User: The target is aminodeoxychorismate lyase from Aquificota.

Target sequence: MKEVITLNGKRFLNKKILRTLMYGEGVFETFRYNGKLPKFIEKHYSRLKKGAQVLDIPVISLEDYIKFIEDSVKQLKEKDLYVKTVLTSEGSTYFSEKAENSNLLVIIKPFKPLEEQEIKLTVAPFKVHSSDPLLKIKSTNYTRNILAKRYALKKGCFDAVFLNEKNEITETSSANIFWVRGKYLYTPSLECGLLNGITRQFVIEKAKEEGFVVVEGRFYLNDVKNSDMIFITNSLNGIIKVSSIV

Starting nanobody, numbered sequentially like the target: EVQLLESGGGLVQPGGSLRLSCAASGFTFRVLFMSWVRQAPGKGPEWVSGIFALFDLKYYARSVKGRFTISRDNSKNTLYLQMNSLRAEDTAVYYCAREPDKSLRENYDDLYGYRGQGTLVTVSS

Structure prediction before any mutation:
């Protein structure tokens, strides 16, 4: 069938990112590249692949994934880099059809460390639903996260915590959440509706090796506020201590 | 054979300071959660402070936050507790502790499973 696509009135012929643009049909990973690939690069790839399979986006091989990242980072002189990879969806403009092809978009820039030693959180002004499958993949369908983050910034907070339909704590817009009481380390279980972060997995494994009692479960805001320490995790910043949830 | 030896206790006036040390041996010190626990006369044990080896995360009971500082020196296998602005209610026997070995299903009713003999801190005018 005949179709025409224009950008500001001029013909637009590049369809490599179009489904990602129109539908949030893409998956991404963000990490720090400090002269070499991150320790968990294969876990990043595995998560990208699993998310792509959920969205029916053709996957690329691990070898190509790594090659494209390394080819891209050579284009900047800085050693310490922010890297975002996006597997884009290429295909029909009809939303009901699946991607015919995929492309890897790589964004690199100098890494800017977080200056704050501790940060504040607020509670997002809307809830998520624990059964939402999009909570379990790192898709480009990210406007919920953007709205929560911007809400937090307007309140003088770093980020916002989501509650699900049962008022259980889940995650922030950009990170998983943990808290400590004595020898106990707590984090929401995946059934609450959250991304299984790579740093989250690492923290759980190391805490068990250290002899902590790790409890993944269903928790409420007061459980977190009444703890001895709160922190959040993501692959870009590692661990960030939280001074309060307001 | 795990050994924990606390030292540095003594008699100190209110507002004073002490530094406790814990010499550790018989386990891989640098990779374990370590903590300080205290027991006042006639009372149950109370958790004071802990250090999560991952990223050297330190945290404190509300009663001591801002006054006490936990630290470790992995080259010497030694855990420390710097106690400032001491109060009468800080009087207790202080123990360093590691978490129970979960592979042996050690009893979690203990505040912290393996600990040393302790060091007495008395805060008295």
């Amino acid at each position: 069938m005949k179709e025409v696509i224009t950008l500001n009135g001029k013909r637009f012929l590049n369809k490599k990112i179009l489904r990602t643009l129109m539908y949030g049909e893409g998956v991404f990973e963000t990490f720090r590249y400090n002269g070499k690939l991150p320790k968990f690069i294969e876990k990043h790839y595995s998560r990208l692949k699993k998310g792509a399979q959920v969205l029916d986006i053709p996957v690329i091989s691990l070898e190509d994934y790594i090659k494209f990242i390394e080819d891209s980072v050579k284009q900047l002189k800085e050693k310490d880099l922010y890297v975002k990879t996006v597997l884009t969806s290429e295909g029909s403009t009809y939303f009901s059809e699946k991607a015919e092809n995929s492309n890897l978009l790589v964004i690199i820039k100098p890494f800017k460390p977080l200056e704050e030693q501790e940060i504040k959180l607020t509670v997002a002004p809307f809830k998520v639903h624990s059964s939402d499958p999009l909570l379990k993949i790192k898709s480009t369908n990210y406007t919920r996260n953007i709205l929560a983050k911007r809400y937090a910034l307007k309140k003088g907070c770093f980020d916002a915590v989501f509650l699900n339909e049962k008022n259980e704590i889940t995650e922030t817009s950009s990170a998983n959440i943990f808290w400590v009481r004595g020898k106990y380390l707590y984090t929401p279980s995946l059934e609450c509706g959250l991304l299984n972060g790579i740093t989250r997995q690492f923290v759980i494994e190391k805490a068990k090796e250290e002899g902590f009692v790790v409890v993944e479960g269903r928790f409420y805001l007061n459980d977190v506020k009444n703890s001895d320490m709160i922190f959040i995790t993501n692959s870009l910043n590692g661990i960030i201590k939280v001074s309060s949830i307001v | 054979e795990v050994q924990l030896l606390e030292s540095g206790g003594g008699l100190v006036q209110p507002g004073g300071s002490l530094r406790l040390s814990c010499a550790a041996s018989g386990f891989t010190f640098r990779v374990l959660f370590m903590s300080w626990v205290r027991q006042a006369p006639g009372k149950g044990p109370e958790w004071v402070s802990g250090i999560f080896a991952l990223f050297d995360l330190k945290y404190y009971a509300r009663s001591v936050k801002g006054r006490f500082t936990i630290s470790r020196d992995n080259s010497k296998n030694t855990l420390y507790l710097q106690m400032n602005s001491l109060r009468a209610e800080d009087t207790a026997v202080y123990y360093c502790a590691r978490e129970p070995d979960k592979s042996l299903r050690e009893n979690y009713d203990d505040l912290y499973g393996y600990r040393g003999q302790g060091t007495l801190v008395t805060v008295s005018s």

All structures and rankings here are predictions, untested by experiment.

How does round one go, with the nanobody swaps F55P and Y59W in CDR2 and Y112F in CDR3?

Expert: It ranks worse than the start, which remains the reference. Neither design settles into a reliable pose, so contacts cannot explain the difference.

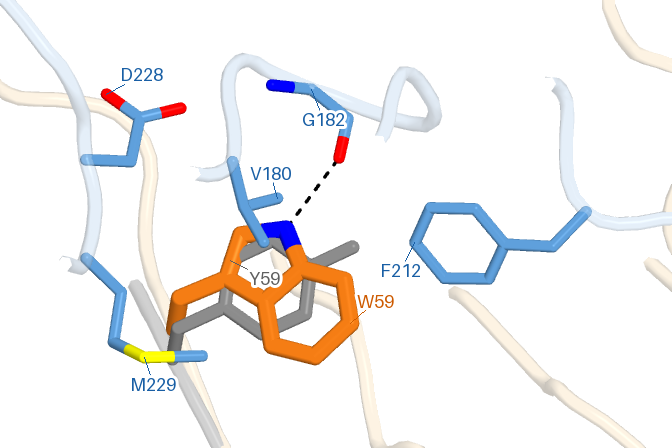
Y59W is shown with target V180, G182, F212, D228 and M229, with the old side chain gray, the new one orange and the target blue. Only one of the repeated predictions is pictured each time, with dashes for its possible hydrogen bonds; the text counts only contacts that most of the models share.

User: What about F52R and F55V in CDR2, with K102D in CDR3?

Expert: This also ranks worse. The nanobody's placement is still uncertain, leaving no contacts to interpret.

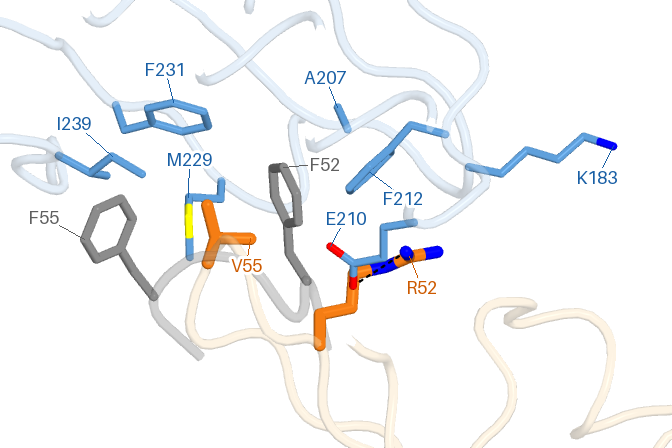
F52R and F55V appear with target residues including E210, F212, M229 and I239.

User: And F33G in CDR1 with E99H in CDR3?

Expert: The pair ranks far better and becomes the reference. A credible pose emerges, in which G33 forms a backbone-to-backbone hydrogen bond with the target's helical E210, while H99 rests against target K183, G211 and F212. Removing a bulky ring may let CDR1 approach, and dropping a negative charge may help near E210, but the swaps' effects cannot be separated.

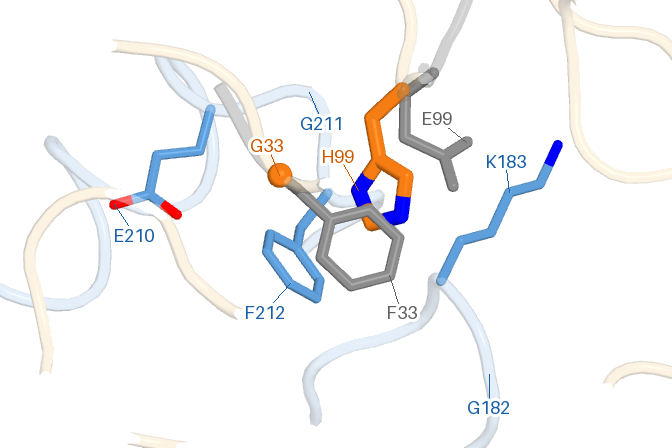
F33G and E99H are drawn with target G182, K183, E210, G211 and F212.

User: From there, what do H99I and Y112Q in CDR3 do?

Expert: They rank far worse. I99 keeps target G211 and F212 but loses K183, and the binder's P100 comes off G211. Position 112 has no consistent target contact before or after. That suggests the flat, polar histidine fits better than branched isoleucine, though Y112Q could matter indirectly.

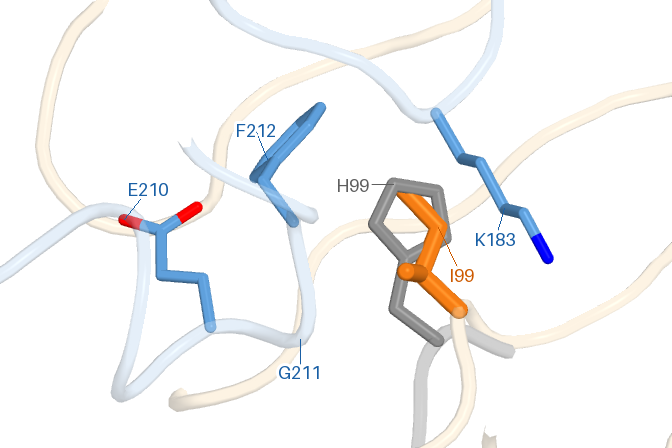
H99I is shown with target K183, E210, G211 and F212.

User: How about L54Y in CDR2 and Y108P in CDR3?

Expert: This round ranks better, so both swaps carry forward. Like the leucine, Y54 lies against target F202 and K206 and hydrogen-bonds to E210 through its backbone. Y108 only grazes target K183 and G211, whereas P108 makes a backbone hydrogen bond to K183. Proline may steady the loop and tyrosine may cover the helix more fully, so either could contribute.

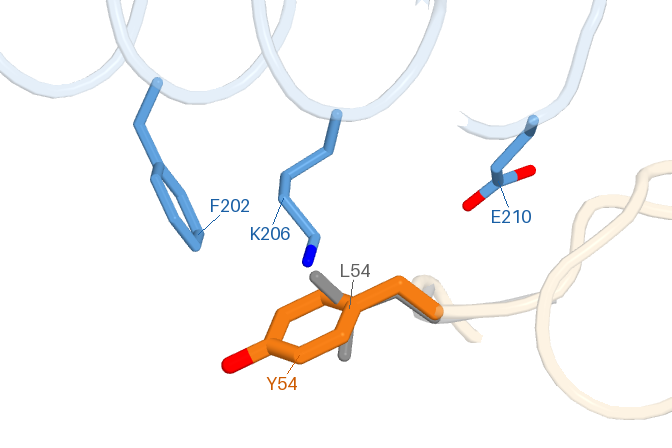
L54Y appears with target F202, K206 and E210.

User: What happens with F55H in CDR2 and L111V in CDR3?

Expert: The design ranks worse. F55 nestles against target F202, V203, K206 and I239, but H55 retains only F202 and I239. V111 preserves leucine's contacts with target K183 and Y184, so the likelier cause is a smaller, more polar ring on a largely hydrophobic patch.

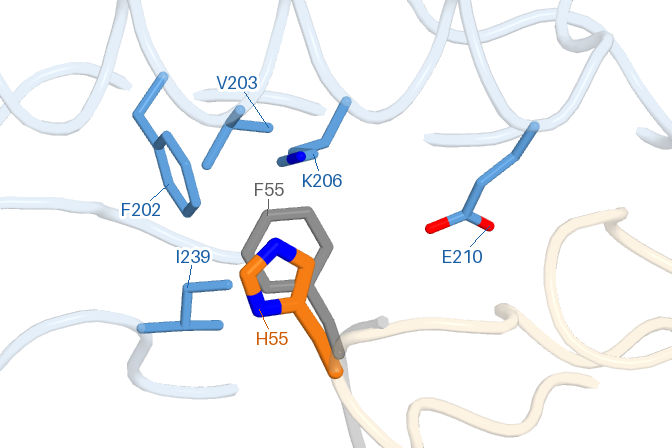
F55H is drawn with target F202, V203, K206, E210 and I239.

User: And G33R in CDR1 with L111D in CDR3?

Expert: That ranks worse, despite new contacts. R33 keeps the backbone bond to target E210, reaches K183, G211 and F212, and hydrogen-bonds to G211's backbone. D111 trades packing against target K183 and Y184 for a salt bridge with K183, and binder F52 gains target M229. However, the binder's H99 loses K183 and F212, and its P108 loses the bond to K183. Arginine may be crowding a spot that histidine already fills well.

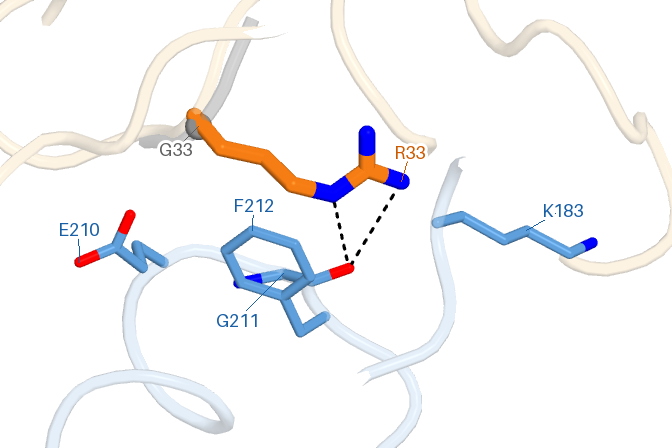
G33R is shown with target K183, E210, G211 and F212.

User: What comes of F55L and L57V in CDR2, plus H99R in CDR3?

Expert: It ranks far worse, and no dependable pose remains. In the reference, F55 covers the patch around target F202, L57 meets target M229, F231, I239 and K241, and H99 sits by target G211. Shrinking both hydrophobic side chains while adding a long, charged one plausibly disturbs all these areas.

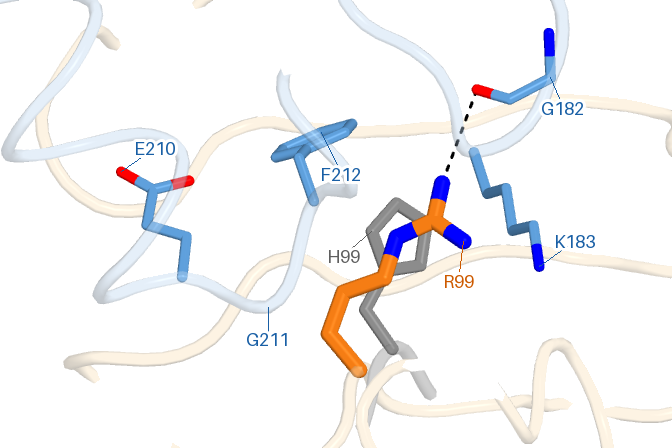
H99R appears with target G182, K183, E210, G211 and F212.

User: Suppose the swaps are F52K in CDR2, with H99N and P100L in CDR3?

Expert: Again the result ranks far worse, with no trustworthy placement. The reference sets F52 against target V180, E210 and F212, with H99 and P100 both on target G211. Burying lysine's charge there could be costly, though the CDR3 swaps may share the blame.

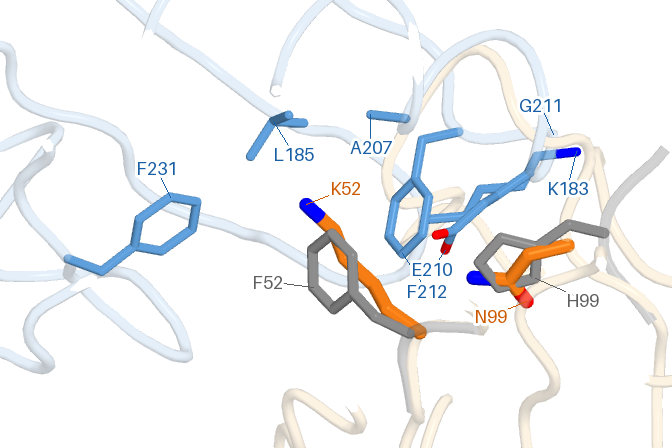
F52K and H99N are laid onto the reference pose, with target residues including K183, E210, G211 and F212.

User: What about F52Y and L57V, both in CDR2?

Expert: Although chemically modest, they rank far worse, and the pose becomes uncertain. Tyrosine's hydroxyl may not fit where F52 meets target V180 and F212, and valine may fall short of the strands that L57 reaches. Both rounds containing L57V lose the pose, but neither isolates it.

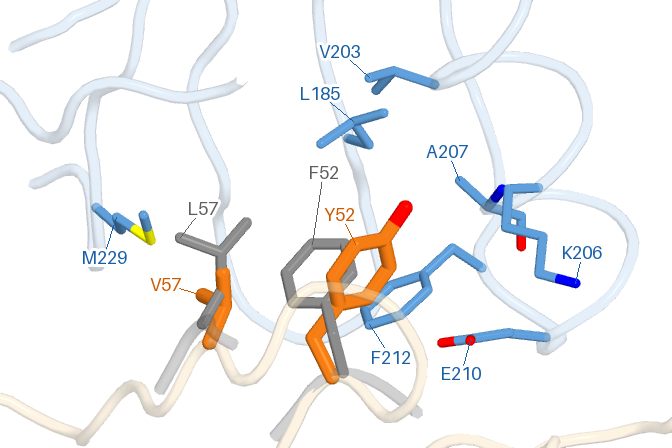
F52Y and L57V are drawn with target residues including L185, A207, E210, F212 and M229.

User: How do L57A in CDR2 and D110N in CDR3 fare?

Expert: They rank worse. A57 holds on to target M229 but gives up F231, I239 and K241, while binder F52 picks up M229. Position 110 merely brushes target K183 either way, so lost packing at 57 is the likelier cause. Since the pose survives with alanine, shortening alone probably does not explain the valine rounds.

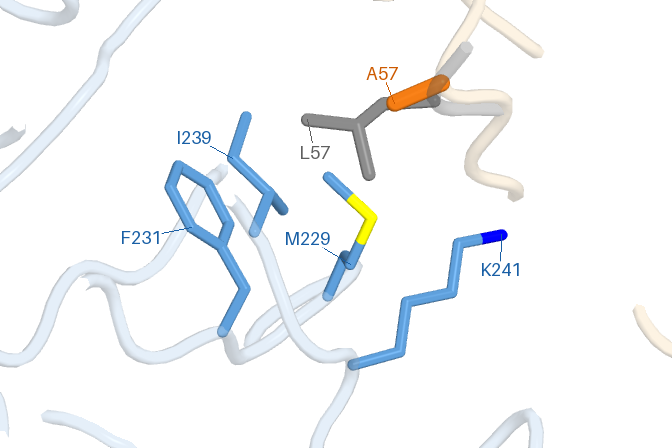
L57A is shown with target M229, F231, I239 and K241.

User: And F55I in CDR2 with L111D in CDR3?

Expert: This combination ranks worse too. I55 keeps target V203 and I239 but not F202 or K206, and binder Y54's packing shifts from target F202 to E210. D111 loses target Y184 and hardly reaches K183. Hydrophobicity without a broad ring seems insufficient at 55, though the aspartate may also hurt.

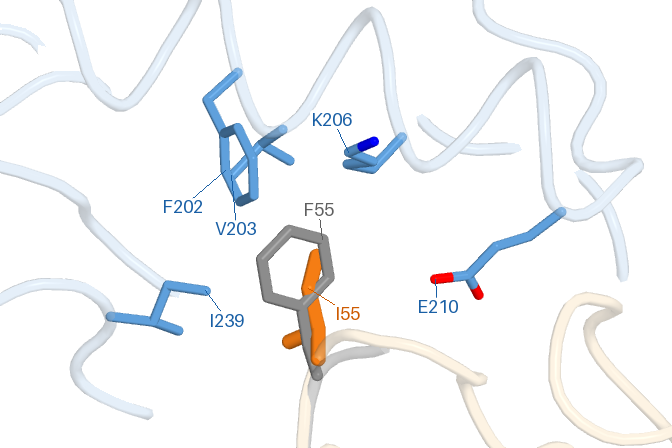
F55I appears with target F202, V203, K206, E210 and I239.

User: What do P100T, D101G and D109Y do, all in CDR3?

Expert: Together they rank better, giving a new reference. Neither aspartate holds a lasting target contact, but G101 forms a backbone-to-backbone hydrogen bond with target G211, and Y109 lies across target R181, G182 and D228, hydrogen-bonding to D228. T100 only skims target K183 and G211, whereas proline rests on G211.

Nearby, binder K102 gains a backbone bond to target K183, and binder S103 bonds to target Y184. The binder's P108 gains packing against target R181, while its earlier bond to K183 gives way to one between backbones. Glycine's flexibility and the removal of negative charge near D228 may help the loop settle, but no swap earns sole credit.

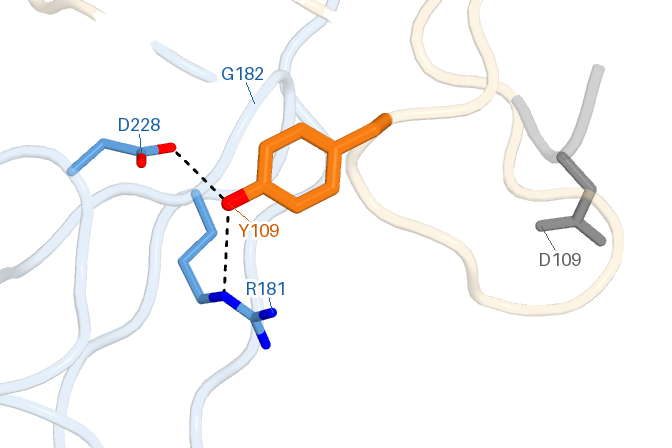
D109Y is drawn with target R181, G182 and D228, with the old binder laid onto the new pose.

User: How about F52M and F55G in CDR2, with N107D in CDR3?

Expert: That ranks worse, so the reference stands. M52 keeps target F212 and gains A207 but loses V180 and E210. G55, lacking a side chain, retains just a glancing contact with target I239. Binder Y54 spreads onto target V203 and I239, apparently without making up the loss. Position 107 stays at the fringe of target Y184.

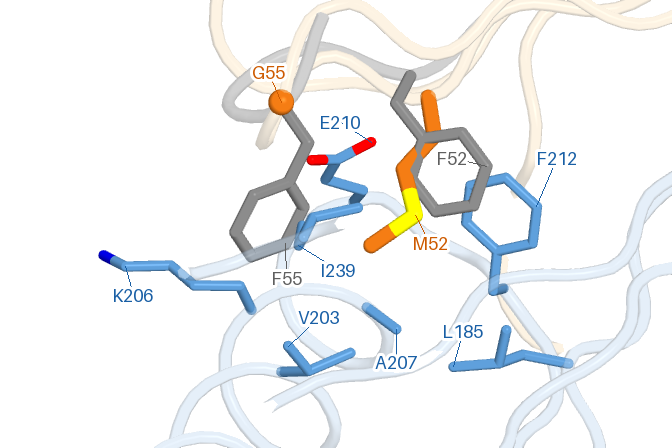
F52M and F55G are shown with target residues including V203, A207, E210, F212 and I239.

User: Which design is best overall, and what does this target want?

Expert: The round thirteen design, which ranks far better than the start and has a confidently predicted interface. It carries F33G, L54Y, E99H, P100T, D101G, Y108P and D109Y.

Its sequence is: EVQLLESGGGLVQPGGSLRLSCAASGFTFRVLGMSWVRQAPGKGPEWVSGIFAYFDLKYYARSVKGRFTISRDNSKNTLYLQMNSLRAEDTAVYYCARHTGKSLRENPYDLYGYRGQGTLVTVSS

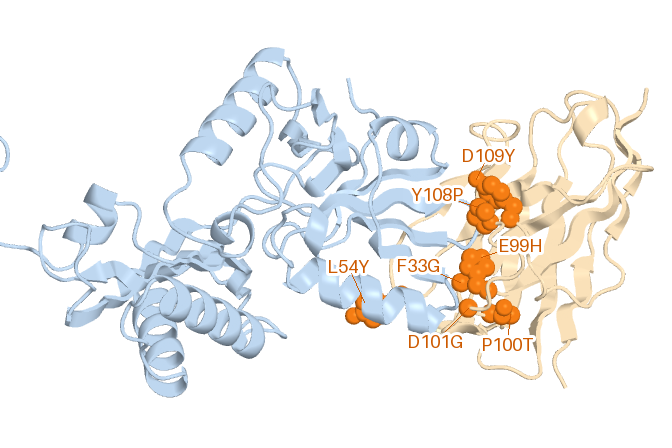
The final complex shows the target in pale blue, the binder in pale orange and side chains that differ from the start as orange spheres.

The predictions favor a hydrophobic CDR2, with F52 against target V180 and F212, aromatic Y54 and F55 on the helix bearing target F202 and K206, and L57 on the strands around target F231 and I239. Binder Y59 and framework W47 add contacts at target G182 and D228.

They also favor a tiny residue at binder position 33, where the backbone meets target E210, and histidine at 99 beside target K183, G211 and F212. The rest of CDR3 does best with G101 and P108 in a loop that hydrogen-bonds to target G211, K183 and Y184, and with tyrosine at 109 reaching target D228.

The swaps to avoid are those that shrink binder F55 or L57, replace F52 or H99, or put arginine at 33 or aspartate at 111. Each appears only alongside other swaps, so these individual preferences remain inferences.